A tyrosine on a loop of a bacterial nucleotidyltransferase lies at the heart of this binding site, where two helices of an 81-residue minibinder gather around its ring. Every structure and binding effect described here is computed rather than measured.

The target sequence is: MNRDWESVFTTWSQGPSKTEQERAENAERQIRQAIHASEKLKNRNIKVFTQGSYRNRVNVRKDSDVDIGVVCFDTFFPEYPDDNVKAELNKSFSDGVYTYALFKNELEEALVARFGREAVSRGSKSFDIKENTYRVESDVAAFFEHRRYTSVTHYLSGVEMIPDDYTPPRVRNWPDQHYQNGVSKNDATSRRYKRVVRIIKTLCNEMASKKIKSAEDTPSFLVECLVFNASNECFGYQSFKPMVRAVLAELFNNTMNDQKCSEWGEVSELKYLFRSSQPWTRQGAHQFISDAWDYVGYE

The starting binder is: SQLKRLVRELDYEDDVKDDVVLMAEYVMQGKGITLAQAIRELLAILRARRDDPKYTDSSEIDQTEKYIEFLEKLEKALAAE

In silico complex, binder last:
């Protein structure tokens, strides 16, 4: 390949445009309006937020969907460190009458009332809201708060959902911790971390468009987590071509066996990256990194 | 409840029991159907997943088989009432 990879990576490193940010803000506003118009939801303690690549400013130009989270705080899903903490907290907890199933159904009703039945599609994990001339396509996920208790008096706050196909039976996410840790790494790498995430996401998308299976099997979220686990020293180059090389080399070496990356986490650092509960494997990630190296033409 | 009592009587790990209760309650509440109907629906979904050739991860398949086994025993226990 006789490509000027430095120029290509410079283009791929660019963050979202002003127009893309405005589209995300508009999508959030339209979801809030749908909730406020719902007699069943308007008085509940609900927060609407942009999540995923748009929130973390790691979306790439091919990604047009806005991920919207809708969290109801009227109840929560708990997780306990042991039976003693569970027993103690259950003395003060009462059973809520508002269920996640009811909330998800009521959110669907609100979205349909706002956007129409033909624009709203219910998937297993989210509602897809179709684009038109004035709005971008949106993925809307319904959540309750997840509380990971570390003691009787302390917990970490995340979000939790139940997919309609139970694959898996529950999904726990840590969007605030993900955001904060991403900002922290970006600051620690002279704002290069997120640029490299965008480069490698776009590289993965291009490889997938050429039917390279390892790239087809690698989600954008996994790419973000892989780059997060590369040491900060990998980002110490003045140009992108050697920087991407350093990142891919370190990721290749550390994904060769389970022991070198068994403690790697998602960007939130609250969930292990390579466990049987994840939809991806270390071996798949290793193969993608190897194929990306070859695709660019590194030696 | 009947669901939690029957689940308690089956010999499975607490996290597997919690998952089965979660799934059954979600189906019952979401569709307004009985426990017997919810078990049948869950079994249909999980069996279709197990038998789908695009799902090849052995640990995911093993977990799905455990849920199917559990739900089959739960269905039998419910029918005995």
């Amino acid at each position: 390949m006789n490509r000027d990879w430095e120029s290509v990576f410079t283009t791929w490193s660019q963050g979202p445009s002003k127009t893309e940010q405005e589209r995300a803000e508009n999508a959030e506003r339209q979801i809030r309006q749908a909730i406020h118009a719902s007699e069943k939801l308007k008085n509940r303690n609900i927060k609407v937020f942009t999540q995923g690549s748009y929130r973390n400013r790691v979306n790439v130009r091919k990604d047009s969907d806005v991920d919207i989270g809708v969290v109801c705080f009227d109840t929560f899903f708990p997780e306990y460190p042991d039976d003693n903490v569970k027993a103690e907290l259950n003395k003060s907890f009462s059973d809520g009458v508002y269920t996640y199933a009811l909330f998800k159904n009521e959110l669907e009703e609100a979205l349909v009332a706002r956007f129409g039945r033909e624009a709203v599609s219910r998937g297993s994990k989210s509602f897809d809201i179709k684009e038109n001339t004035y709005r971008v396509e949106s993925d809307v996920a319904a959540f309750f708060e997840h509380r990971r208790y570390t003691s009787v008096t302390h917990y970490l706050s995340g979000v939790e959902m139940i997919p309609d196909d139970y694959t898996p039976p529950r999904v726990r996410n840590w969007p605030d911790q993900h955001y904060q840790n991403g900002v922290s790494k970006n600051d620690a790498t002279s704002r290069r971390y997120k640029r490299v995430v965008r480069i490698i996401k776009t590289l993965c998308n291009e490889m997938a468009s050429k039917k390279i299976k390892s790239a087809e099997d690698t989600p954008s979220f996994l790419v973000e987590c892989l780059v997060f686990n590369a040491s900060n020293e990998c980002f110490g180059y003045q140009s992108f071509k050697p920087m991407v090389r350093a990142v891919l080399a370190e990721l290749f070496n550390n994904t060769m066996n389970d022991q070198k990356c068994s403690e790697w986490g998602e960007v939130s650092e609250l969930k292990y990256l390579f466990r049987s509960s994840q939809p991806w494997t270390r071996q798949g990630a290793h193969q993608f990194i190897s194929d990306a190296w070859d695709y660019v033409g590194y030696e | 409840s009947q669901l939690k009592r029957l689940v308690r009587e089956l010999d499975y790990e607490d996290d597997v029991k919690d998952d089965v209760v979660l799934m059954a309650e979600y189906v019952m509440q979401g569709k307004g159907i009985t426990l017997a109907q919810a078990i049948r629906e869950l079994l249909a979904i999980l069996r279709a997943r197990r038998d789908d050739p695009k799902y090849t991860d052995s640990s995911e398949i093993d977990q799905t088989e455990k849920y199917i086994e559990f739900l089959e025993k739960l269905e039998k226990a419910l029918a005995a009432e």

That tyrosine is the target's Y166, and the binder meets it with M23, Y26 and V27 from helix 2, and L42 and I45 from helix 3. Nearby, binder D19 forms a salt bridge with target R170, while the far end of helix 2 reaches target T99 and N105. Each mutant is built on the best design so far, called the template, and compared with it. All swaps are in the binder.

## A methyl group at position 30

What does G30A do in helix 2? It is expected to reduce affinity sharply. The backbone of G30 hydrogen-bonds to target N105, and with alanine there is no reliable model of the complex. Alanine usually suits a helix, but so close an approach may leave no room for its methyl group.

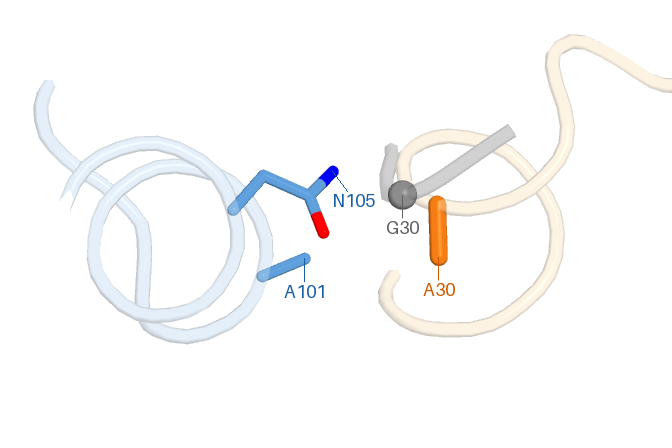
G30A beside target A101 and N105, with the old residue in gray, the new in orange and the target's in blue. These views use one predicted model apiece and draw its polar contacts as dashes; the text goes by what most predictions agree on, which may be fewer bonds.

## Swaps in helices 3 and 4

How do I45K, R49N and K73L fare together? The mutant is a better predicted binder and becomes the template. In helix 3, K45 keeps isoleucine's contact with target Y166 and also lies against D165, whose negative charge may suit lysine. N49 gives up arginine's packing against target T167, but still hydrogen-bonds to it and adds a bond to the D165 backbone. Position 73, in helix 4, has no lasting target contact either way. No single swap can take the credit.

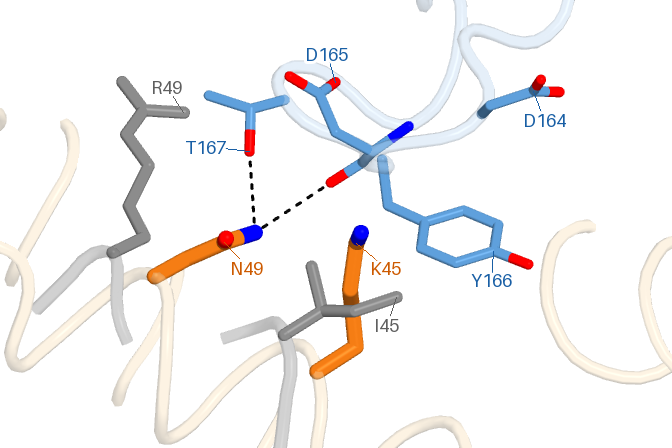
R49N and I45K with target D164, D165, Y166 and T167.

## Alanine for valine

Can helix 2 take V27A? The swap is predicted to weaken binding greatly. V27 rests against target Y166, whereas the alanine mutant cannot be placed with confidence. Removing two methyl groups probably leaves a gap in the nonpolar surface around the ring.

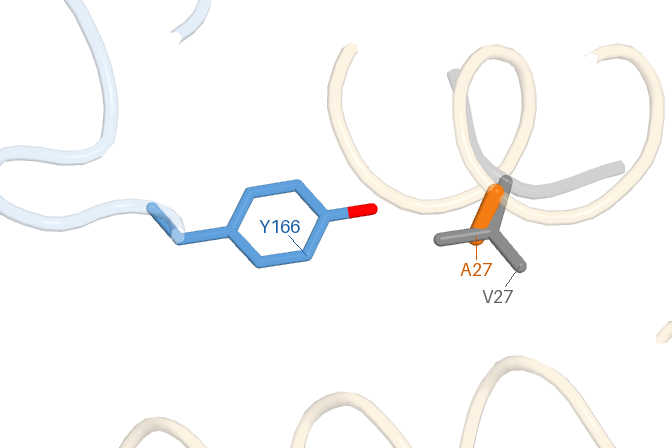
V27A next to target Y166.

## Two amides and a ring

What about K4N, L22Q and V27Y? This is a far poorer predicted binder, with no dependable bound structure. In helix 2, L22 normally lies against target I162 and R170, and V27 against Y166. Glutamine may be too polar for the first spot and tyrosine too large for the second, though their effects cannot be separated. K4, in helix 1, has no regular contact to lose.

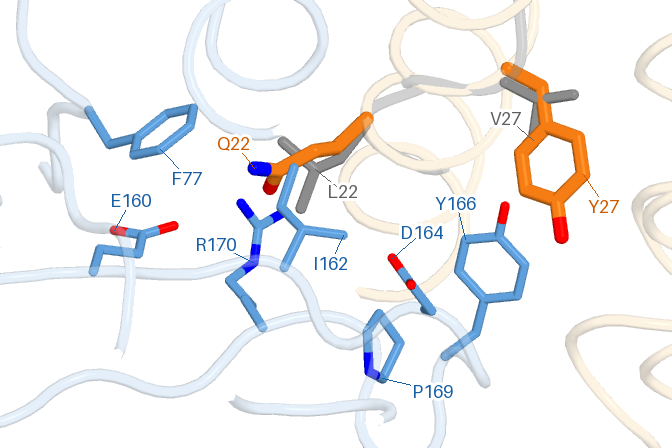
L22Q and V27Y laid onto the template's pose, near target I162, Y166 and R170.

## Arginine at position 29

Does Q29R suit helix 2? A large drop in affinity is predicted. Q29 sits against target T99, and with arginine the binder's placement becomes uncertain. The extra length or the charge could be responsible, but that modest contact does not explain so large an effect.

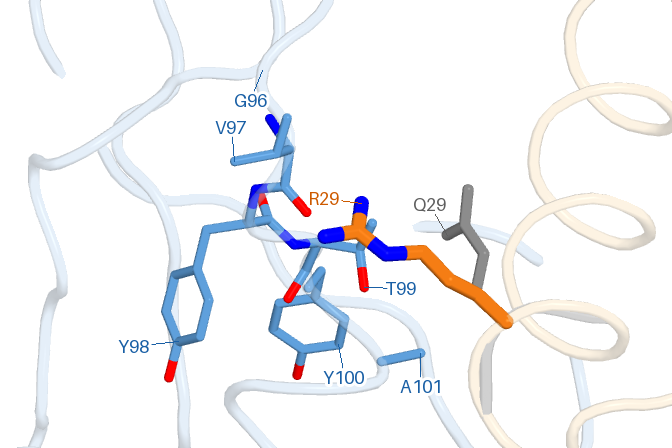
Q29R overlaid on the template's pose, with target T99, Y100 and A101.

## Phenylalanine in helix 3

What happens with L42F? It is expected to reduce affinity substantially. L42 is part of the cradle around target Y166, and the mutant yields no convincing complex. Aromatic rings can pair well, but a broad, rigid ring may not fit the space that leucine fills.

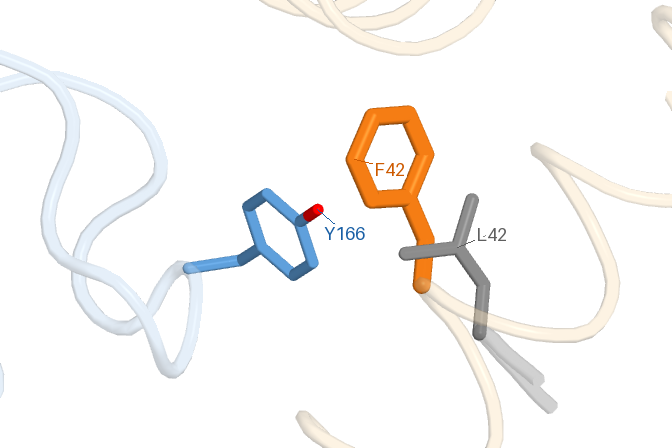
L42F beside target Y166.

## Tyrosine at position 29

And Q29Y, back in helix 2? The result is a much poorer predicted binder. Glutamine's contact with target T99 gives way to an unresolved interface. Since tyrosine is neutral, charge cannot account for both swaps at this position, and bulk is the likelier shared problem.

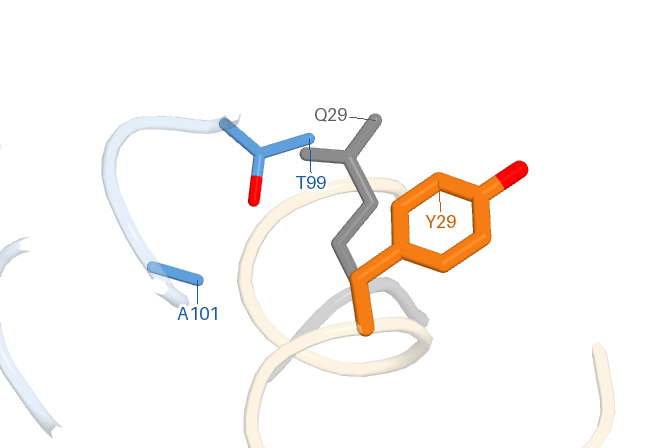
Q29Y with target T99 and A101.

## A charge at position 22

How does the design respond to L22R? Predicted binding weakens severely. Leucine offers a nonpolar face from helix 2 to target I162 and R170, while the mutant finds no clear docking position. Arginine would put a positive charge beside both a hydrophobic residue and another arginine, a plausible mismatch with each.

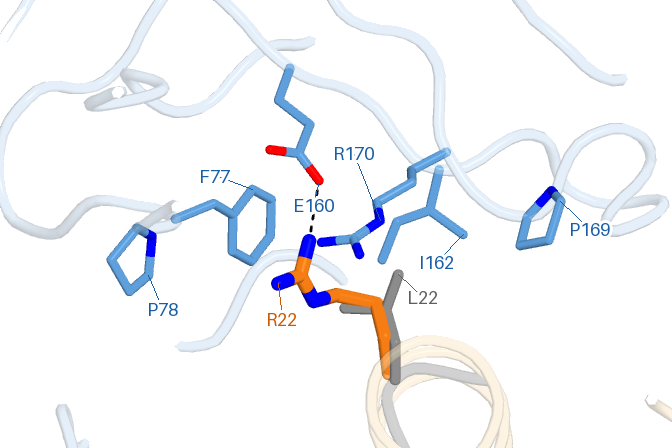
L22R among target F77, I162, P169 and R170.

## Serine for tyrosine

What is the effect of Y26S? It is predicted to weaken binding by a wide margin. From helix 2, Y26 nestles among target Y100, A101, I162 and Y166 and hydrogen-bonds to R122 and D164. Serine keeps a hydroxyl but presumably can neither fill this pocket nor reach those partners, and no trustworthy complex emerges.

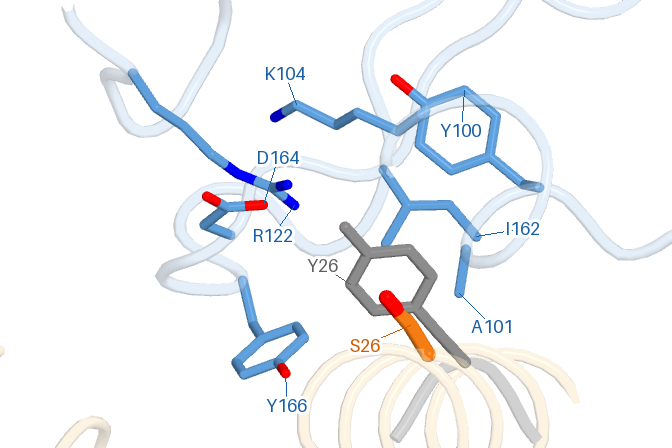
Y26S surrounded by target Y100, R122, I162, D164 and Y166.

## An amide in the loop

Does D57N make a difference? It is expected to enhance affinity, and it joins the template. D57, in the loop before helix 4, only grazes target Q278, whereas N57 hydrogen-bonds to the backbone of S276. Unlike aspartate, asparagine has a side chain that donates hydrogen bonds, which may help here. Binder Y55 also settles against target T167, and binder S59 gains a hydrogen bond to S276.

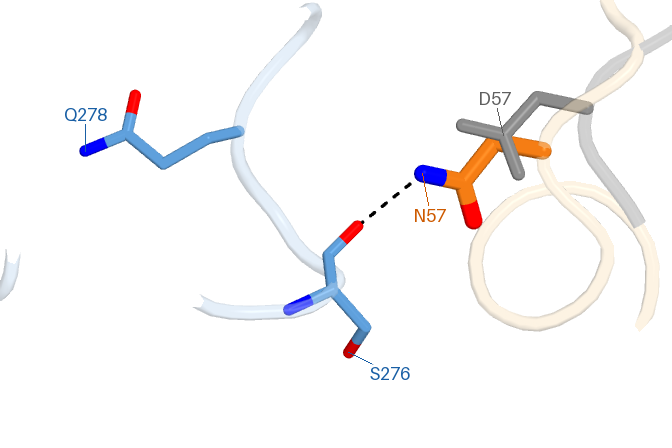
D57N near target S276 and Q278.

## Leucine, histidine and lysine

What comes of combining D19L, N57H and E60K? Expected affinity falls steeply, and the bound arrangement is no longer clear. D19L removes the helix 2 acid that pairs with target R170, and N57H replaces the loop residue bonded to the S276 backbone. E60K reverses a charge in helix 4 that has no consistent target partner. The salt bridge is a reasonable suspect, but any of the three could contribute.

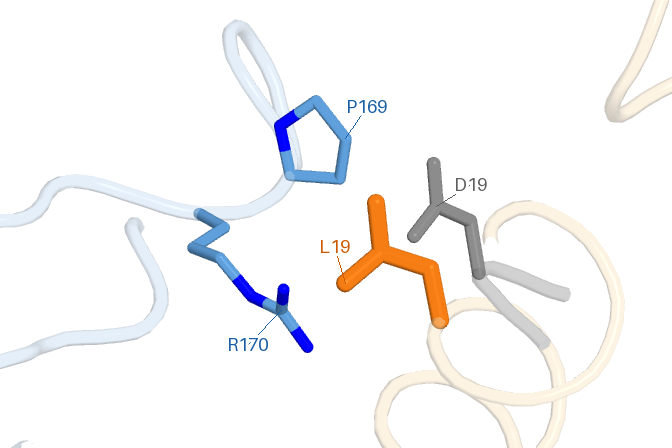
D19L with target P169 and R170.

## Glutamine at position 60

How does E60Q fare in helix 4? It is predicted to strengthen binding and is carried forward. Where E60 has no stable contact, Q60 brushes target S276 and P279, yet binder N57 and S59 lose their hydrogen bonds to S276. These contacts do not explain the gain. Shedding negative charge may help, as it may in D57N.

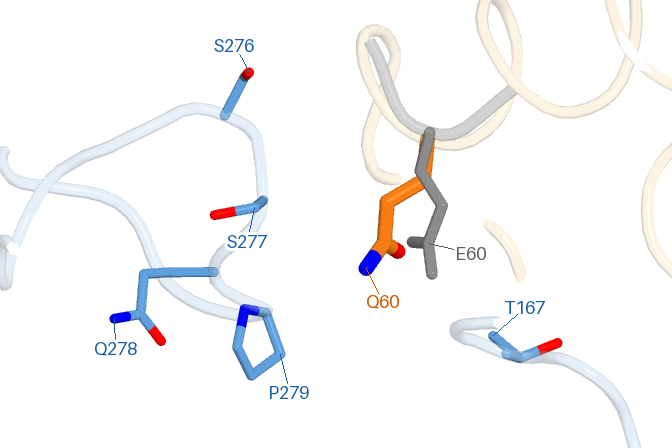
E60Q with target T167 and the loop from S276 to P279.

## Rearranging the aromatics

What if L22Y, Y26M and K45Y arrive together? They make a far poorer predicted binder with no well-defined pose. In helix 2, methionine cannot reproduce the hydrogen bonds from Y26 to target K104, R122 and D164. The new tyrosines may also crowd the target, at I162 and R170 for position 22, and at D165 and Y166 for position 45 in helix 3. How the loss divides among them is unknown.

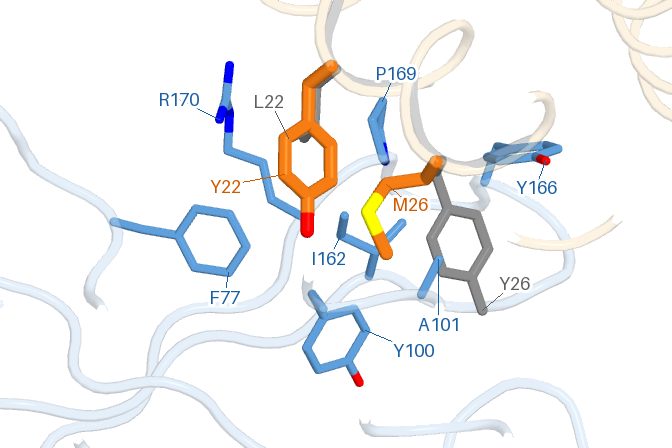
Y26M and L22Y laid onto the template's pose, among target Y100, I162, Y166 and R170.

## Proline at position 58

What does S58P do at the start of helix 4? Predicted affinity rises, so the template takes on the proline. Serine has no persistent contact, while proline lightly touches target T281. Next door, binder N57 now leans on T281 and hydrogen-bonds to the backbone of target W280. Proline often suits a helix's first turn, and its rigidity may hold the neighboring loop in place.

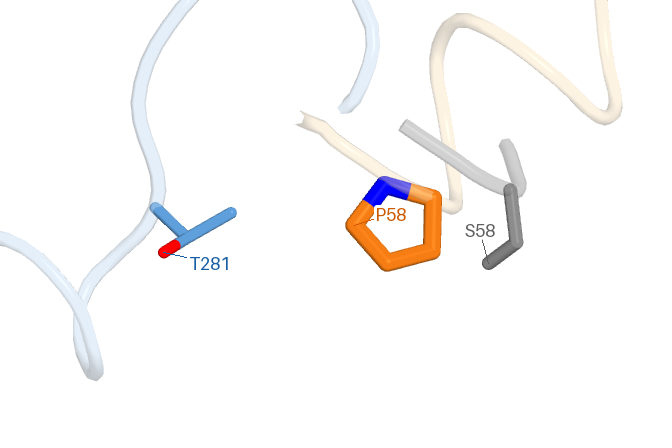
S58P beside target T281.

## A ring at position 19

Is D19F a good fit in helix 2? It is expected to reduce affinity greatly. D19 lies against target P169 and pairs with R170, and the mutant has no credible binding mode. Phenylalanine could in principle stack on proline, but like the earlier leucine it cannot form the salt bridge, which suggests that the charge matters.

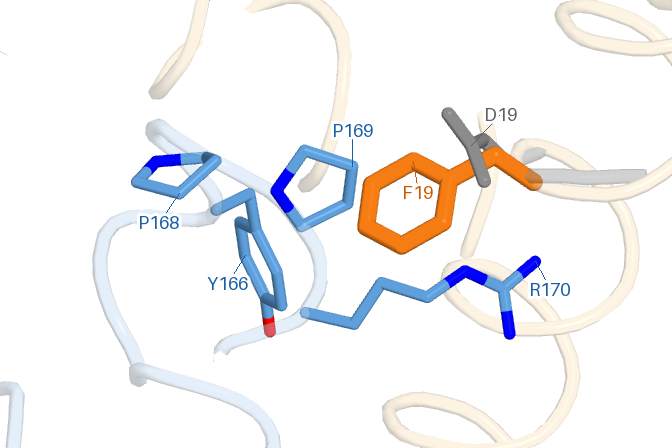
D19F superimposed on the template's pose, near target Y166, P168, P169 and R170.

## Arginine, serine and threonine

Where do D19R, L22S and K45T lead? Modelled binding is much weaker, and the binder's position is left in doubt. In helix 2, D19R turns an attraction to target R170 into a likely repulsion, while L22S strips away the bulk that meets I162 and R170. In helix 3, threonine may fall short of lysine's reach to target D165 and Y166. None of these effects is isolated here.

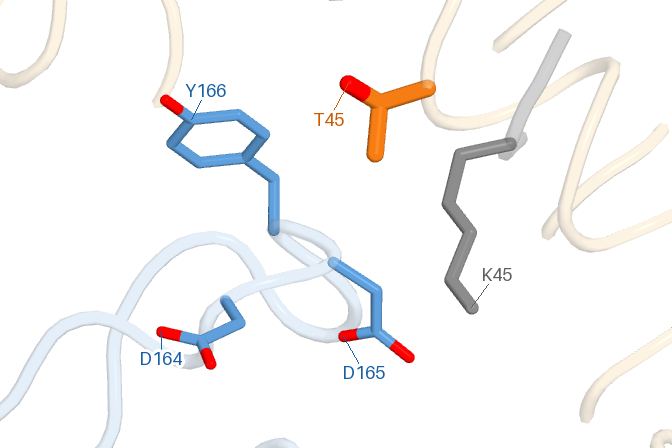
K45T with target D164, D165 and Y166.

## Position 42 on a newer template

Does L42F behave differently with N57, P58 and Q60 in place? Again it is predicted to weaken binding greatly. Leucine still sits against target Y166, and phenylalanine still gives no reliable complex. The repeat points to a local problem of shape that the changes around helix 4 do not offset.

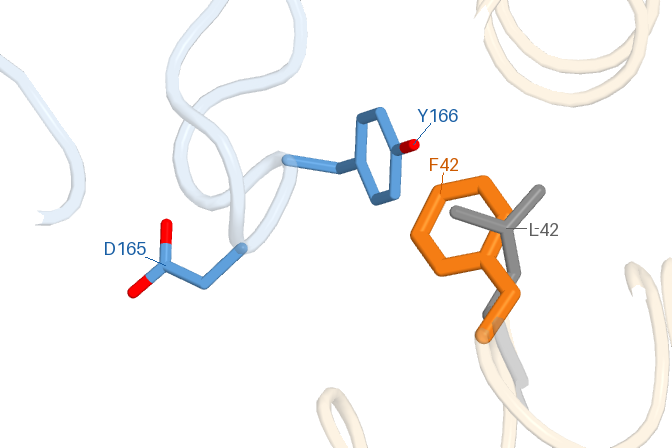
L42F near target D165 and Y166.

## What the predictions favor

The best design carries I45K, R49N, D57N, S58P, E60Q and K73L, and it is a far better predicted binder than the start.

Its sequence is: SQLKRLVRELDYEDDVKDDVVLMAEYVMQGKGITLAQAIRELLAKLRANRDDPKYTNPSQIDQTEKYIEFLELLEKALAAE

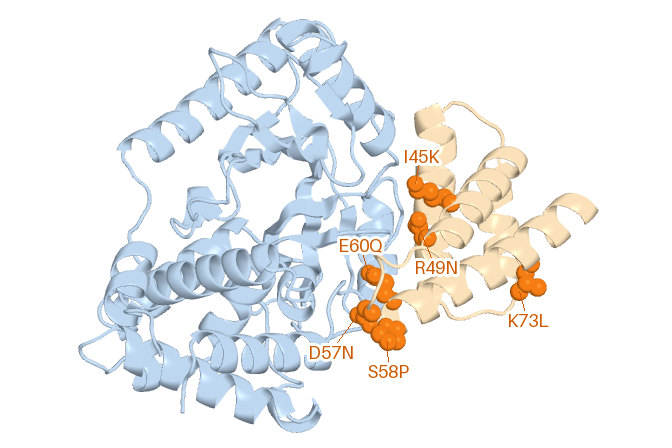
The final complex, with the target in pale blue, the binder in pale orange and side chains that differ from the start as orange spheres.

The predictions favor preserving the core. Target Y166 wants closely fitted nonpolar neighbors, supplied by binder M23, V27 and L42, though M23 is never varied. Binder Y26 combines a ring that fills a pocket with hydrogen bonds to target K104, R122 and D164. Target R170 is best met by an acid at position 19 and a leucine at 22, while Q29 and a tiny G30 suit the approach to target T99 and N105.

Predicted gains come at the rim, mostly from polar side chains. Binder K45 and N49, introduced together with L73, engage target D165 through T167. In the final model, binder Y55 hydrogen-bonds to D165 and joins Q60 against T167. Neutral amides are favored over acids at 57 and 60, and proline at 58, with N57 bonding to the target backbone at Q278 and W280.

The changes to avoid are added bulk at 29, 30 or 42, a smaller side chain at 26 or 27, a positive charge at 22, and loss of the acid at 19.